# Shaping a minibinder against a plant thioredoxin domain

The target was a thioredoxin domain-containing protein from Streptophytina. Its binding site comprised a helix bearing charged and hydrophobic side chains, a neighbouring strand and several loops.

Target sequence: MEGGSAATTNGNEDSAKKGLDGTGLDLPLNRHGNLKSASSDQSLKDILLQIKSSKTPAVVNYGASWCGVCSQILPSFCQLSNNFPKLSFIYADIDECPETTQHIRYTPTFHFYRDGEKVDEMYGAGEERLHDRLWLHS

Starting binder sequence: VIKIIYKIIKILKKILINSKLSSKEEKILKNIILDLYRLADKLIIYNEKELYSIEKYKKKIKKKKQ

In silico complex, binder last:
């Protein structure tokens, strides 16, 4: 195992921390291994291709380190991954993925995928709006 | 306007959860709620609350360097 976080109690905690380690935030534990971050254009391209090919239901959260409200909603995004274990939750920093995120105009922006297709978008950091989008598309 | 949209959404969510609806009726109501949320998102962009415009941020950074 890689080195654990300060709050490590089991192997799942290491997975959750590893999925969003690049954010530097103290985030809730991800219990289902369905949460990760894209750290480069290539990794984000690979993740998006996998969503399309495997038809995995997913939500992609496009944010930035300079975006305060992106940081504020990220704990809720992590907790939602525990409430929706069948969905893949991806965080992408637009500055780390500049080519793949050229079309993103606002942060945060959420894209919702079902059956390999983008079925919805959400703009802005709203915990209830985010939950309801996930819920209503279920 | 946004507060009113959210009040309507709350009422519609109560109907969705508490009413005996057919599968077709549920789908229609879910789509109405989603469309109201999408309308609210457009209004949030105008007010620039809860989000950042990437283009405006980049212009602000360039102006500070000058």
């Amino acid at each position: 195992m890689e080195g654990g976080s300060a709050a490590t109690t089991n192997g799942n905690e290491d997975s959750a921390k590893k999925g969003l380690d690049g954010t530097g935030l103290d985030l809730p534990l991800n219990r289902h291994g369905n949460l990760k971050s894209a750290s480069s254009d290539q990794s984000l391209k690979d993740i998006l291709l996998q969503i399309k090919s495997s038809k995995t239901p997913a939500v992609v959260n496009y944010g930035a380190s300079w975006c305060g409200v992106c940081s504020q909603i990220l704990p809720s995004f992590c907790q939602l991954s525990n409430n929706f274990p069948k969905l893949s939750f991806i965080y992408a920093d637009i500055d780390e993925c500049p080519e793949t995120t050229q079309h993103i105009r606002y942060t945060p922006t959420f894209h919702f995928y079902r059956d390999g297709e983008k079925v919805d978008e959400m703009y802005g950091a709203g915990e209830e709006r985010l939950h309801d989008r996930l819920w209503l598309h279920s | 306007v946004i507060k009113i949209i959210y009040k309507i959404i709350k009422i519609l969510k109560k109907i969705l959860i508490n009413s005996k609806l057919s599968s077709k009726e549920e789908k229609i109501l879910k789509n109405i709620i989603l469309d109201l949320y999408r309308l609210a998102d457009k209004l949030i962009i105008y007010n620039e609350k809860e989000l950042y415009s990437i283009e405006k941020y980049k212009k602000k950074i360039k102006k500070k360097k000058q």

The binder's first two helices lay against target residues Glu128 to His137, while its following loop and third helix reached Tyr123, Tyr106 and Trp66. Throughout, residues numbered 66 or higher are the target's, and lower numbers are the binder's. All structures and binding effects, however plausible, were computed rather than measured.

## Design 1: Positions 13 and 34

The starting binder received histidine in place of Lys13 and phenylalanine in place of Leu34. Lys13 had formed salt bridges with Glu128 and Asp132 and touched Trp135; Leu34 had rested against Arg133, Leu136 and His137.

What the pair did, in the prediction, was reduce binding sharply. No reliable pose emerged, so lost charge pairing and crowding remained only possible causes. The starting binder stayed the working design.

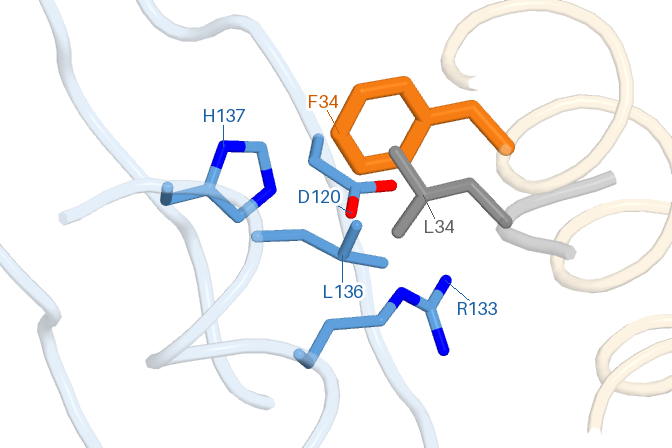
Phenylalanine in place of Leu34 near Arg133, Leu136 and His137, with the old side chain gray, the new one orange and target residues blue. Only one of the repeated predictions is pictured each time, with dashes for its possible hydrogen bonds; only those that persist from model to model count as bonds in the text.

## Design 2: Positions 43 and 51

This design had isoleucine in place of Leu43, which lacked steady target contact, and valine in place of Leu51, a loop residue touching Tyr106, Tyr123 and Gly124.

Per the model, the mutations probably raised affinity, and both were kept. Ile43 made no steady contact and Val51 touched only Tyr106, but Asp41 gained packing against Tyr123, and Glu50 a hydrogen bond to the Ala125 backbone. The pair may have let these neighbours settle closer.

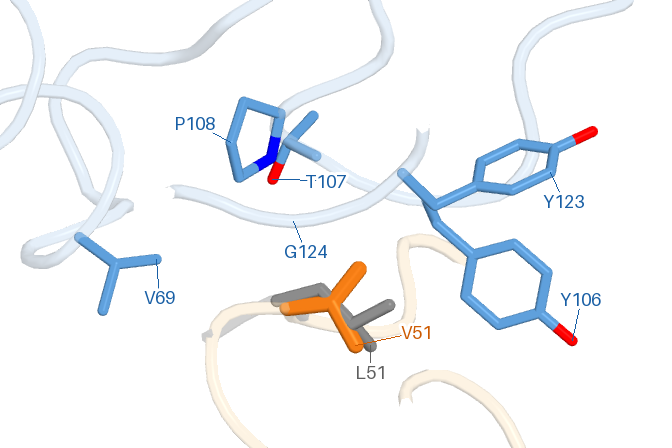
Valine in place of Leu51, with Tyr106, Tyr123 and Gly124.

## Design 3: Position 52

Next came isoleucine in place of Tyr52, which had lain against Trp66, Cys67 and Val69 and shared a backbone hydrogen bond with Thr107.

With this mutation, the binder's predicted hold tightened, and Ile52 joined the working design. It kept the same contacts, so a compact aliphatic group perhaps fitted this hydrophobic patch better. Elsewhere, Val51 reached Tyr123, Ile54 left Trp66, and Glu50 lost its backbone bond with Ala125.

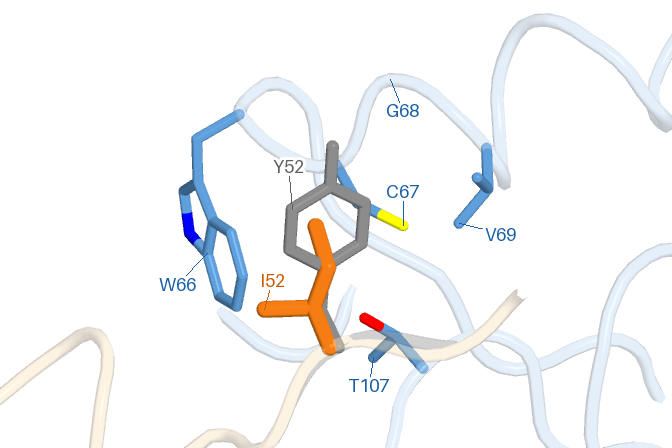
Isoleucine in place of Tyr52, with Trp66, Cys67, Val69 and Thr107.

## Design 4: Positions 37 and 53

The mutations were tryptophan in place of Tyr37 and arginine in place of Ser53. On the second helix, Tyr37 had pressed against Arg129 and hydrogen-bonded to Asp132; in the loop, Ser53 had touched Tyr106.

Their computed effect was to reduce binding, and neither was kept. Both residues retained their partners and Trp37 added Glu128, but Tyr6 lost Arg129, possibly displaced by the larger ring.

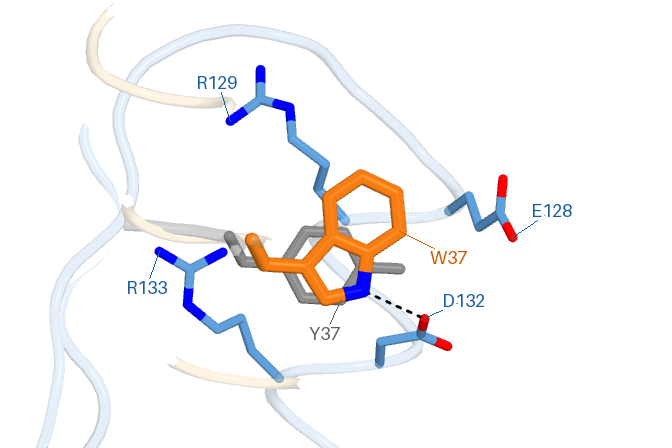
Tryptophan in place of Tyr37, with Glu128, Arg129 and Asp132.

## Design 5: Position 37

Here tryptophan in place of Tyr37, the partner of Arg129 and Asp132, was the only mutation.

According to the model, it probably lowered affinity, so tyrosine stayed. Trp37 again reached Glu128 while Tyr6 lost Arg129, and Asp41 lost its hydrogen bond to the Tyr123 backbone. Tryptophan alone was thus unfavorable, apparently disturbing its neighbours.

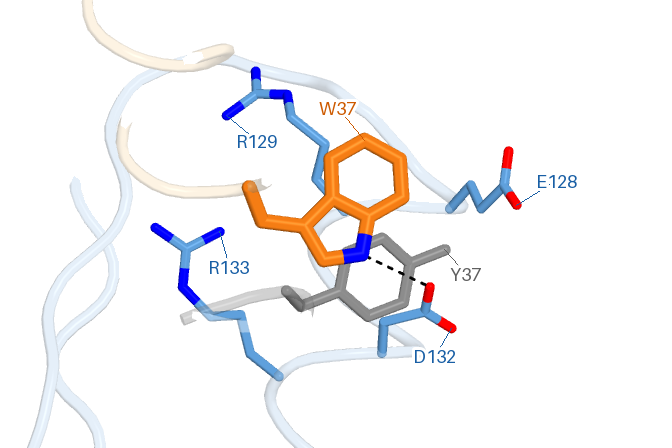
Tryptophan in place of Tyr37, with Glu128, Arg129, Asp132 and Arg133.

## Design 6: Positions 40 and 44

The second helix received valine in place of Ala40, which had no lasting target contact, and leucine in place of Ile44, which had leaned on Arg129.

With these mutations, the modelled grip tightened, and both were carried forward. Val40 now met Arg129, Leu44 only grazed it, and Glu50 recovered its backbone bond with Ala125. Supporting the arginine from one helical turn earlier may have improved the fit.

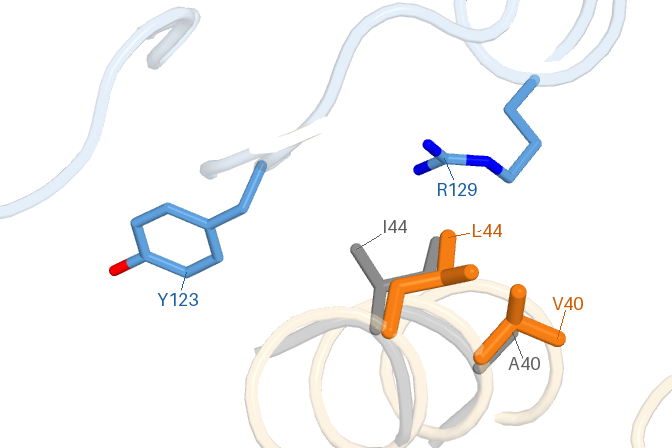
Valine in place of Ala40 and leucine in place of Ile44, with Tyr123 and Arg129.

## Design 7: Position 33

This design carried tryptophan in place of Ile33, a second-helix residue that had contacted Leu136.

What it did was cut predicted binding severely, and it was discarded. Trp33 spread across Asp132, Trp135 and Leu136, but Lys13 lost Glu128, Leu16 lost Trp135, and Leu34 lost His137. The bulky indole probably wedged apart closely fitted helices.

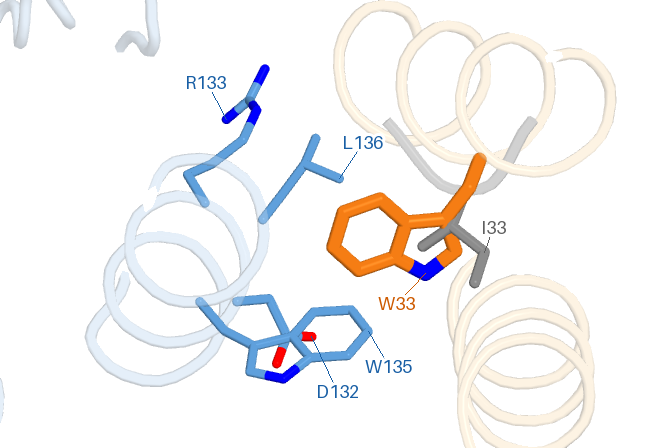
Tryptophan in place of Ile33, with Asp132, Trp135 and Leu136.

## Design 8: Position 38

The mutation was serine in place of Arg38, which had formed a salt bridge with Asp120 while lying near the like-charged Arg133.

Per the model, affinity probably changed little, and Arg38 remained. Serine scarcely reached either target residue, so losing an attraction and a repulsion together may have balanced out.

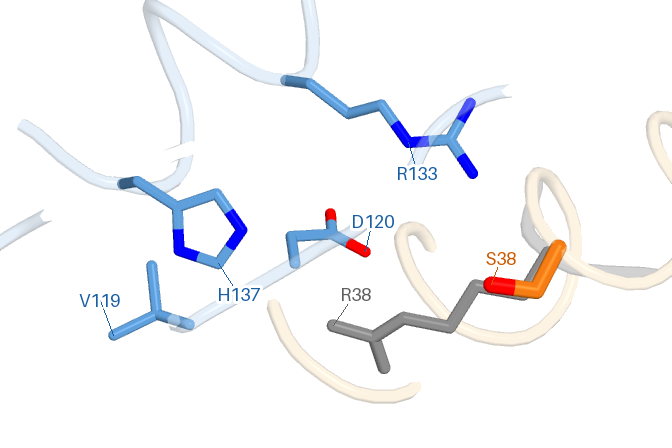
Serine in place of Arg38, with Asp120 and Arg133.

## Design 9: Positions 37 and 41

The binder received aspartate in place of Tyr37 and tyrosine in place of Asp41. Tyr37 had engaged Arg129 and Asp132. Asp41, one turn along, had bridged Arg129 and Arg133, touched Met122 and bonded to the Tyr123 backbone.

With this pair, the predicted hold loosened greatly, and both were dropped. No dependable pose was found. Plausibly, the arginines lost a countercharge while Asp37 repelled Asp132.

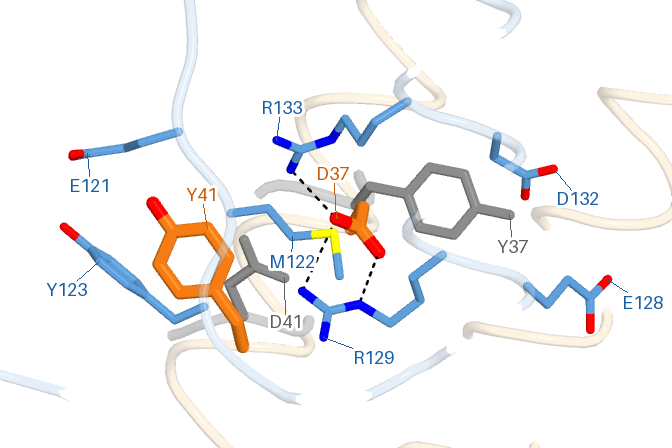
Aspartate in place of Tyr37 and tyrosine in place of Asp41, with Arg129, Asp132 and Arg133.

## Design 10: Positions 37 and 55

This design combined glutamine in place of Tyr37, which had spanned Arg129 and Asp132, with leucine in place of Glu55, which had brushed Arg105 from the third helix.

The modelled result was weaker binding, and neither was retained. Gln37 turned to hydrogen-bond with Arg133, Lys13 lost Trp135, and Leu55 found no steady partner. Losing the aromatic ring was a likely cause, though not isolated.

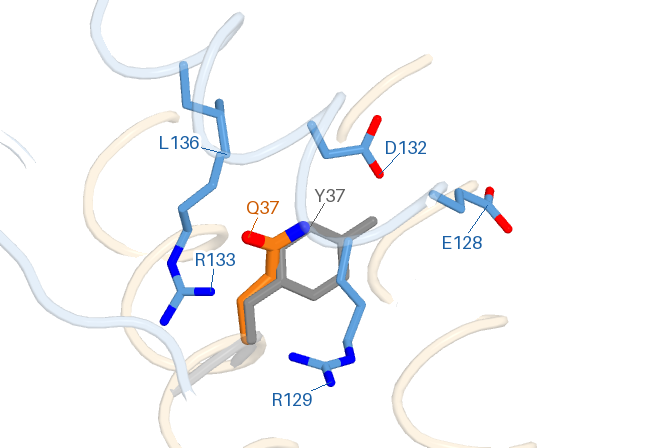
Glutamine in place of Tyr37, with Arg129, Asp132 and Arg133.

## Design 11: Positions 50 and 52

The loop received glutamine in place of Glu50 and valine in place of Ile52. Glu50 had paired with Arg129 and bonded to the backbone of Ala125 and Gly126; Ile52 had covered Trp66, Cys67 and Val69.

The model suggested about the same affinity, so the working design stood. Gln50 hydrogen-bonded to Arg129, and Val52 packed only against Trp66. Their backbone bonds with Ala125 and Thr107 survived, perhaps explaining the tolerance.

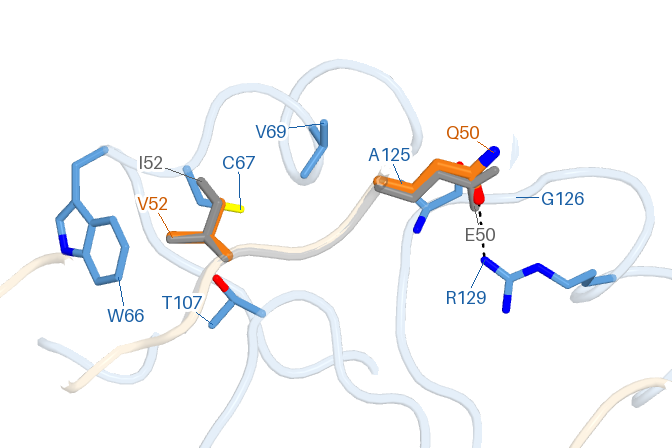
Glutamine in place of Glu50 and valine in place of Ile52, with Trp66, Thr107, Ala125 and Arg129.

## Design 12: Positions 38 and 40

The mutations were tryptophan in place of Arg38, the partner of Asp120, and glutamate in place of Val40, which had supported Arg129.

With both, the computed hold loosened, and they were set aside. Trp38 hardly met Arg133, Glu40 touched Arg129 without a salt bridge, and Glu50 lost Ala125. Since serine had been tolerated at 38, the added bulk or new charge seemed likelier causes than the missing Asp120 bridge.

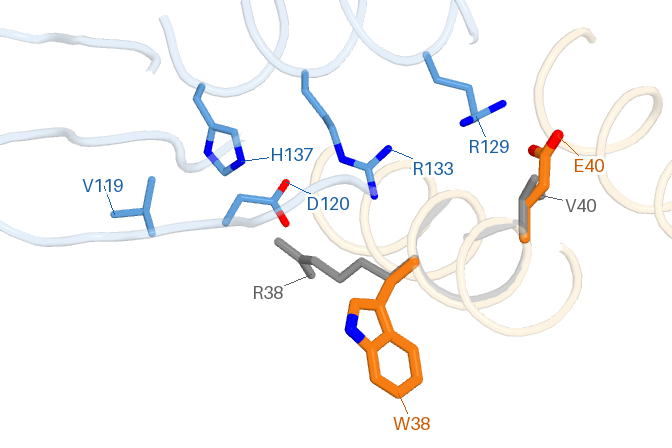
Tryptophan in place of Arg38 and glutamate in place of Val40, with Asp120, Arg129 and Arg133.

## Design 13: Positions 50 and 51

This design had leucine in place of Glu50, which had linked Arg129 with Gly124 to Gly126, and methionine in place of Val51, which had touched Tyr106.

What these mutations did was greatly reduce expected binding, and neither was adopted. Both residues lost steady contact, and Ile52 left its hydrophobic patch, although Glu48 found Tyr106. Removing the polar anchor at 50 may have released the loop, but methionine could have contributed.

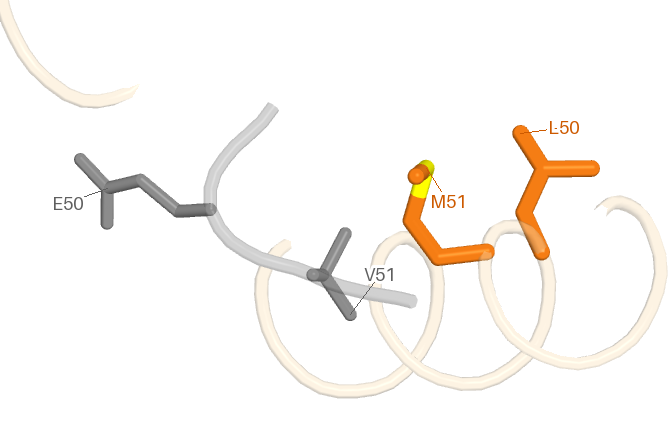
Leucine in place of Glu50 and methionine in place of Val51, with the old binder overlaid on the new pose and no target residue near enough to draw.

## Design 14: Positions 30 and 34

The second helix received tyrosine in place of Lys30 and lysine in place of Leu34. Both had touched Leu136, and Leu34 also Arg133 and His137.

Per the model, affinity probably fell steeply, and both were rejected. Tyr30 added Trp135, but Lys34 abandoned all three partners for Asp120, suggesting that a charged chain could not supply leucine's packing.

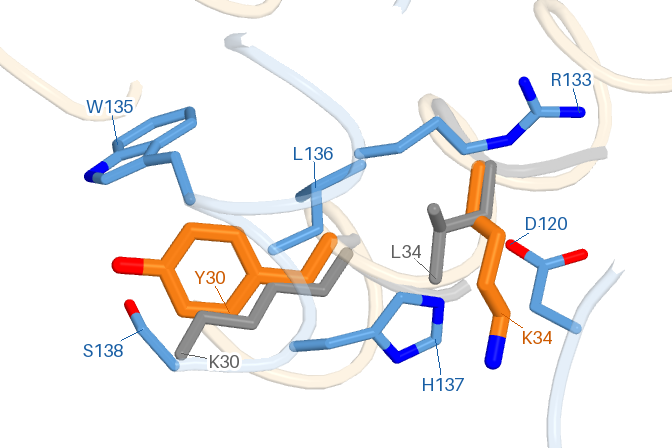
Tyrosine in place of Lys30 and lysine in place of Leu34, with Asp120, Trp135 and Leu136.

## Design 15: Positions 13 and 44

The mutations were asparagine in place of Lys13, which had reached Glu128, Asp132 and Trp135 from the first helix, and phenylalanine in place of Leu44, which had skimmed Arg129.

With them, the predicted grip slackened markedly, and the working design was unchanged. Phe44 rested against Arg129, but the short, neutral Asn13 barely reached the target. The lost salt bridges were the likeliest explanation.

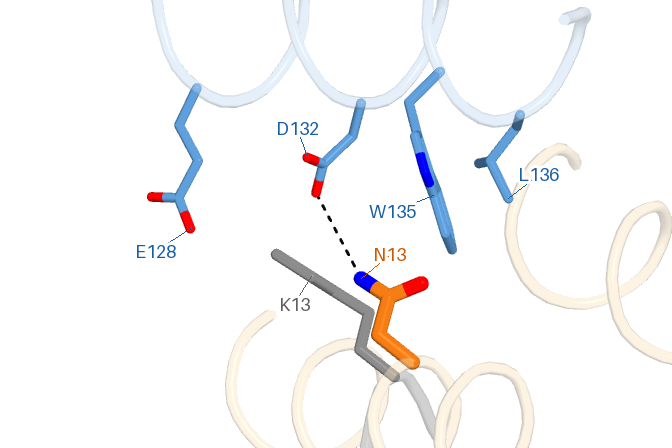
Asparagine in place of Lys13, with Glu128, Asp132 and Trp135.

## Design 16: Positions 37 and 41

This design carried arginine in place of Tyr37, which had met Arg129 and Asp132, and glutamine in place of Asp41, the countercharge to Arg129 and Arg133.

Their effect was a large drop in computed binding, and neither was kept. Arg37 paired with Asp120 but sat beside Arg133, Gln41 retained only packing against Tyr123, and Lys13 lost several contacts. Adding positive charge while removing negative charge probably suited this basic patch poorly.

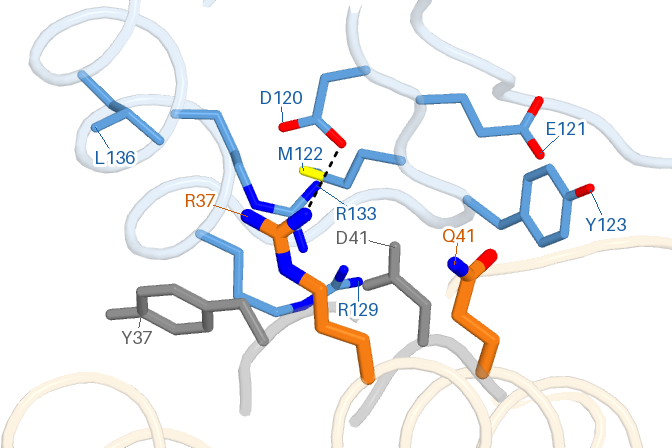
Arginine in place of Tyr37 and glutamine in place of Asp41, with Asp120, Tyr123, Arg129 and Arg133.

## What the predictions favored

Design 6 was best overall and was predicted to bind far better than the starting binder. It carried the new residues Val40, Ile43, Leu44, Val51 and Ile52.

Final binder sequence: VIKIIYKIIKILKKILINSKLSSKEEKILKNIILDLYRLVDKILIYNEKEVISIEKYKKKIKKKKQ

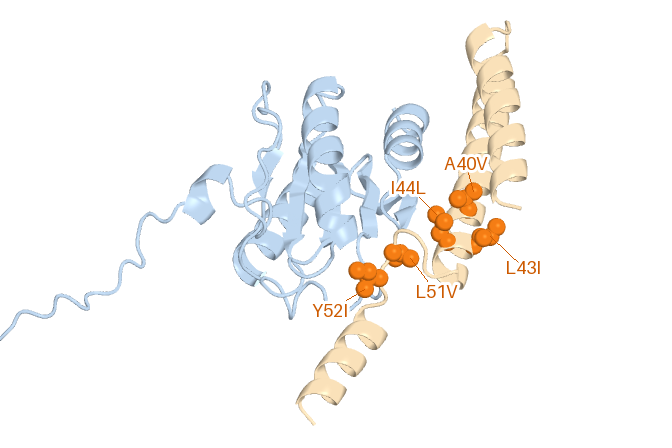
The final complex, with the target pale blue, the binder pale orange and side chains differing from the start as orange spheres.

Along the target helix, the predictions favored matched charges: a long cation at binder position 13 for Glu128 and Asp132, and a carboxylate at 41 for Arg129 and Arg133, although neither was mutated alone. They preferred tyrosine at 37 and medium aliphatic side chains at 33 and 34 against Leu136. Val40 with Leu44 suited the surface around Arg129.

In the loop, they favored glutamate or glutamine at 50, valine at 51 (introduced with Ile43), and a branched aliphatic residue at 52 facing Trp66. Backbone hydrogen bonds from 50, 52 and 54 tied this segment to Ala125, Thr107 and Arg105.

They disfavored tryptophan at 33 or 37, and combinations that removed the charge at 13 or 41, put a charge at 34, 37 or 40, or made 50 hydrophobic. Larger side chains often gained contacts of their own while costing their neighbours theirs, and every predicted improvement came from modestly sized aliphatic replacements.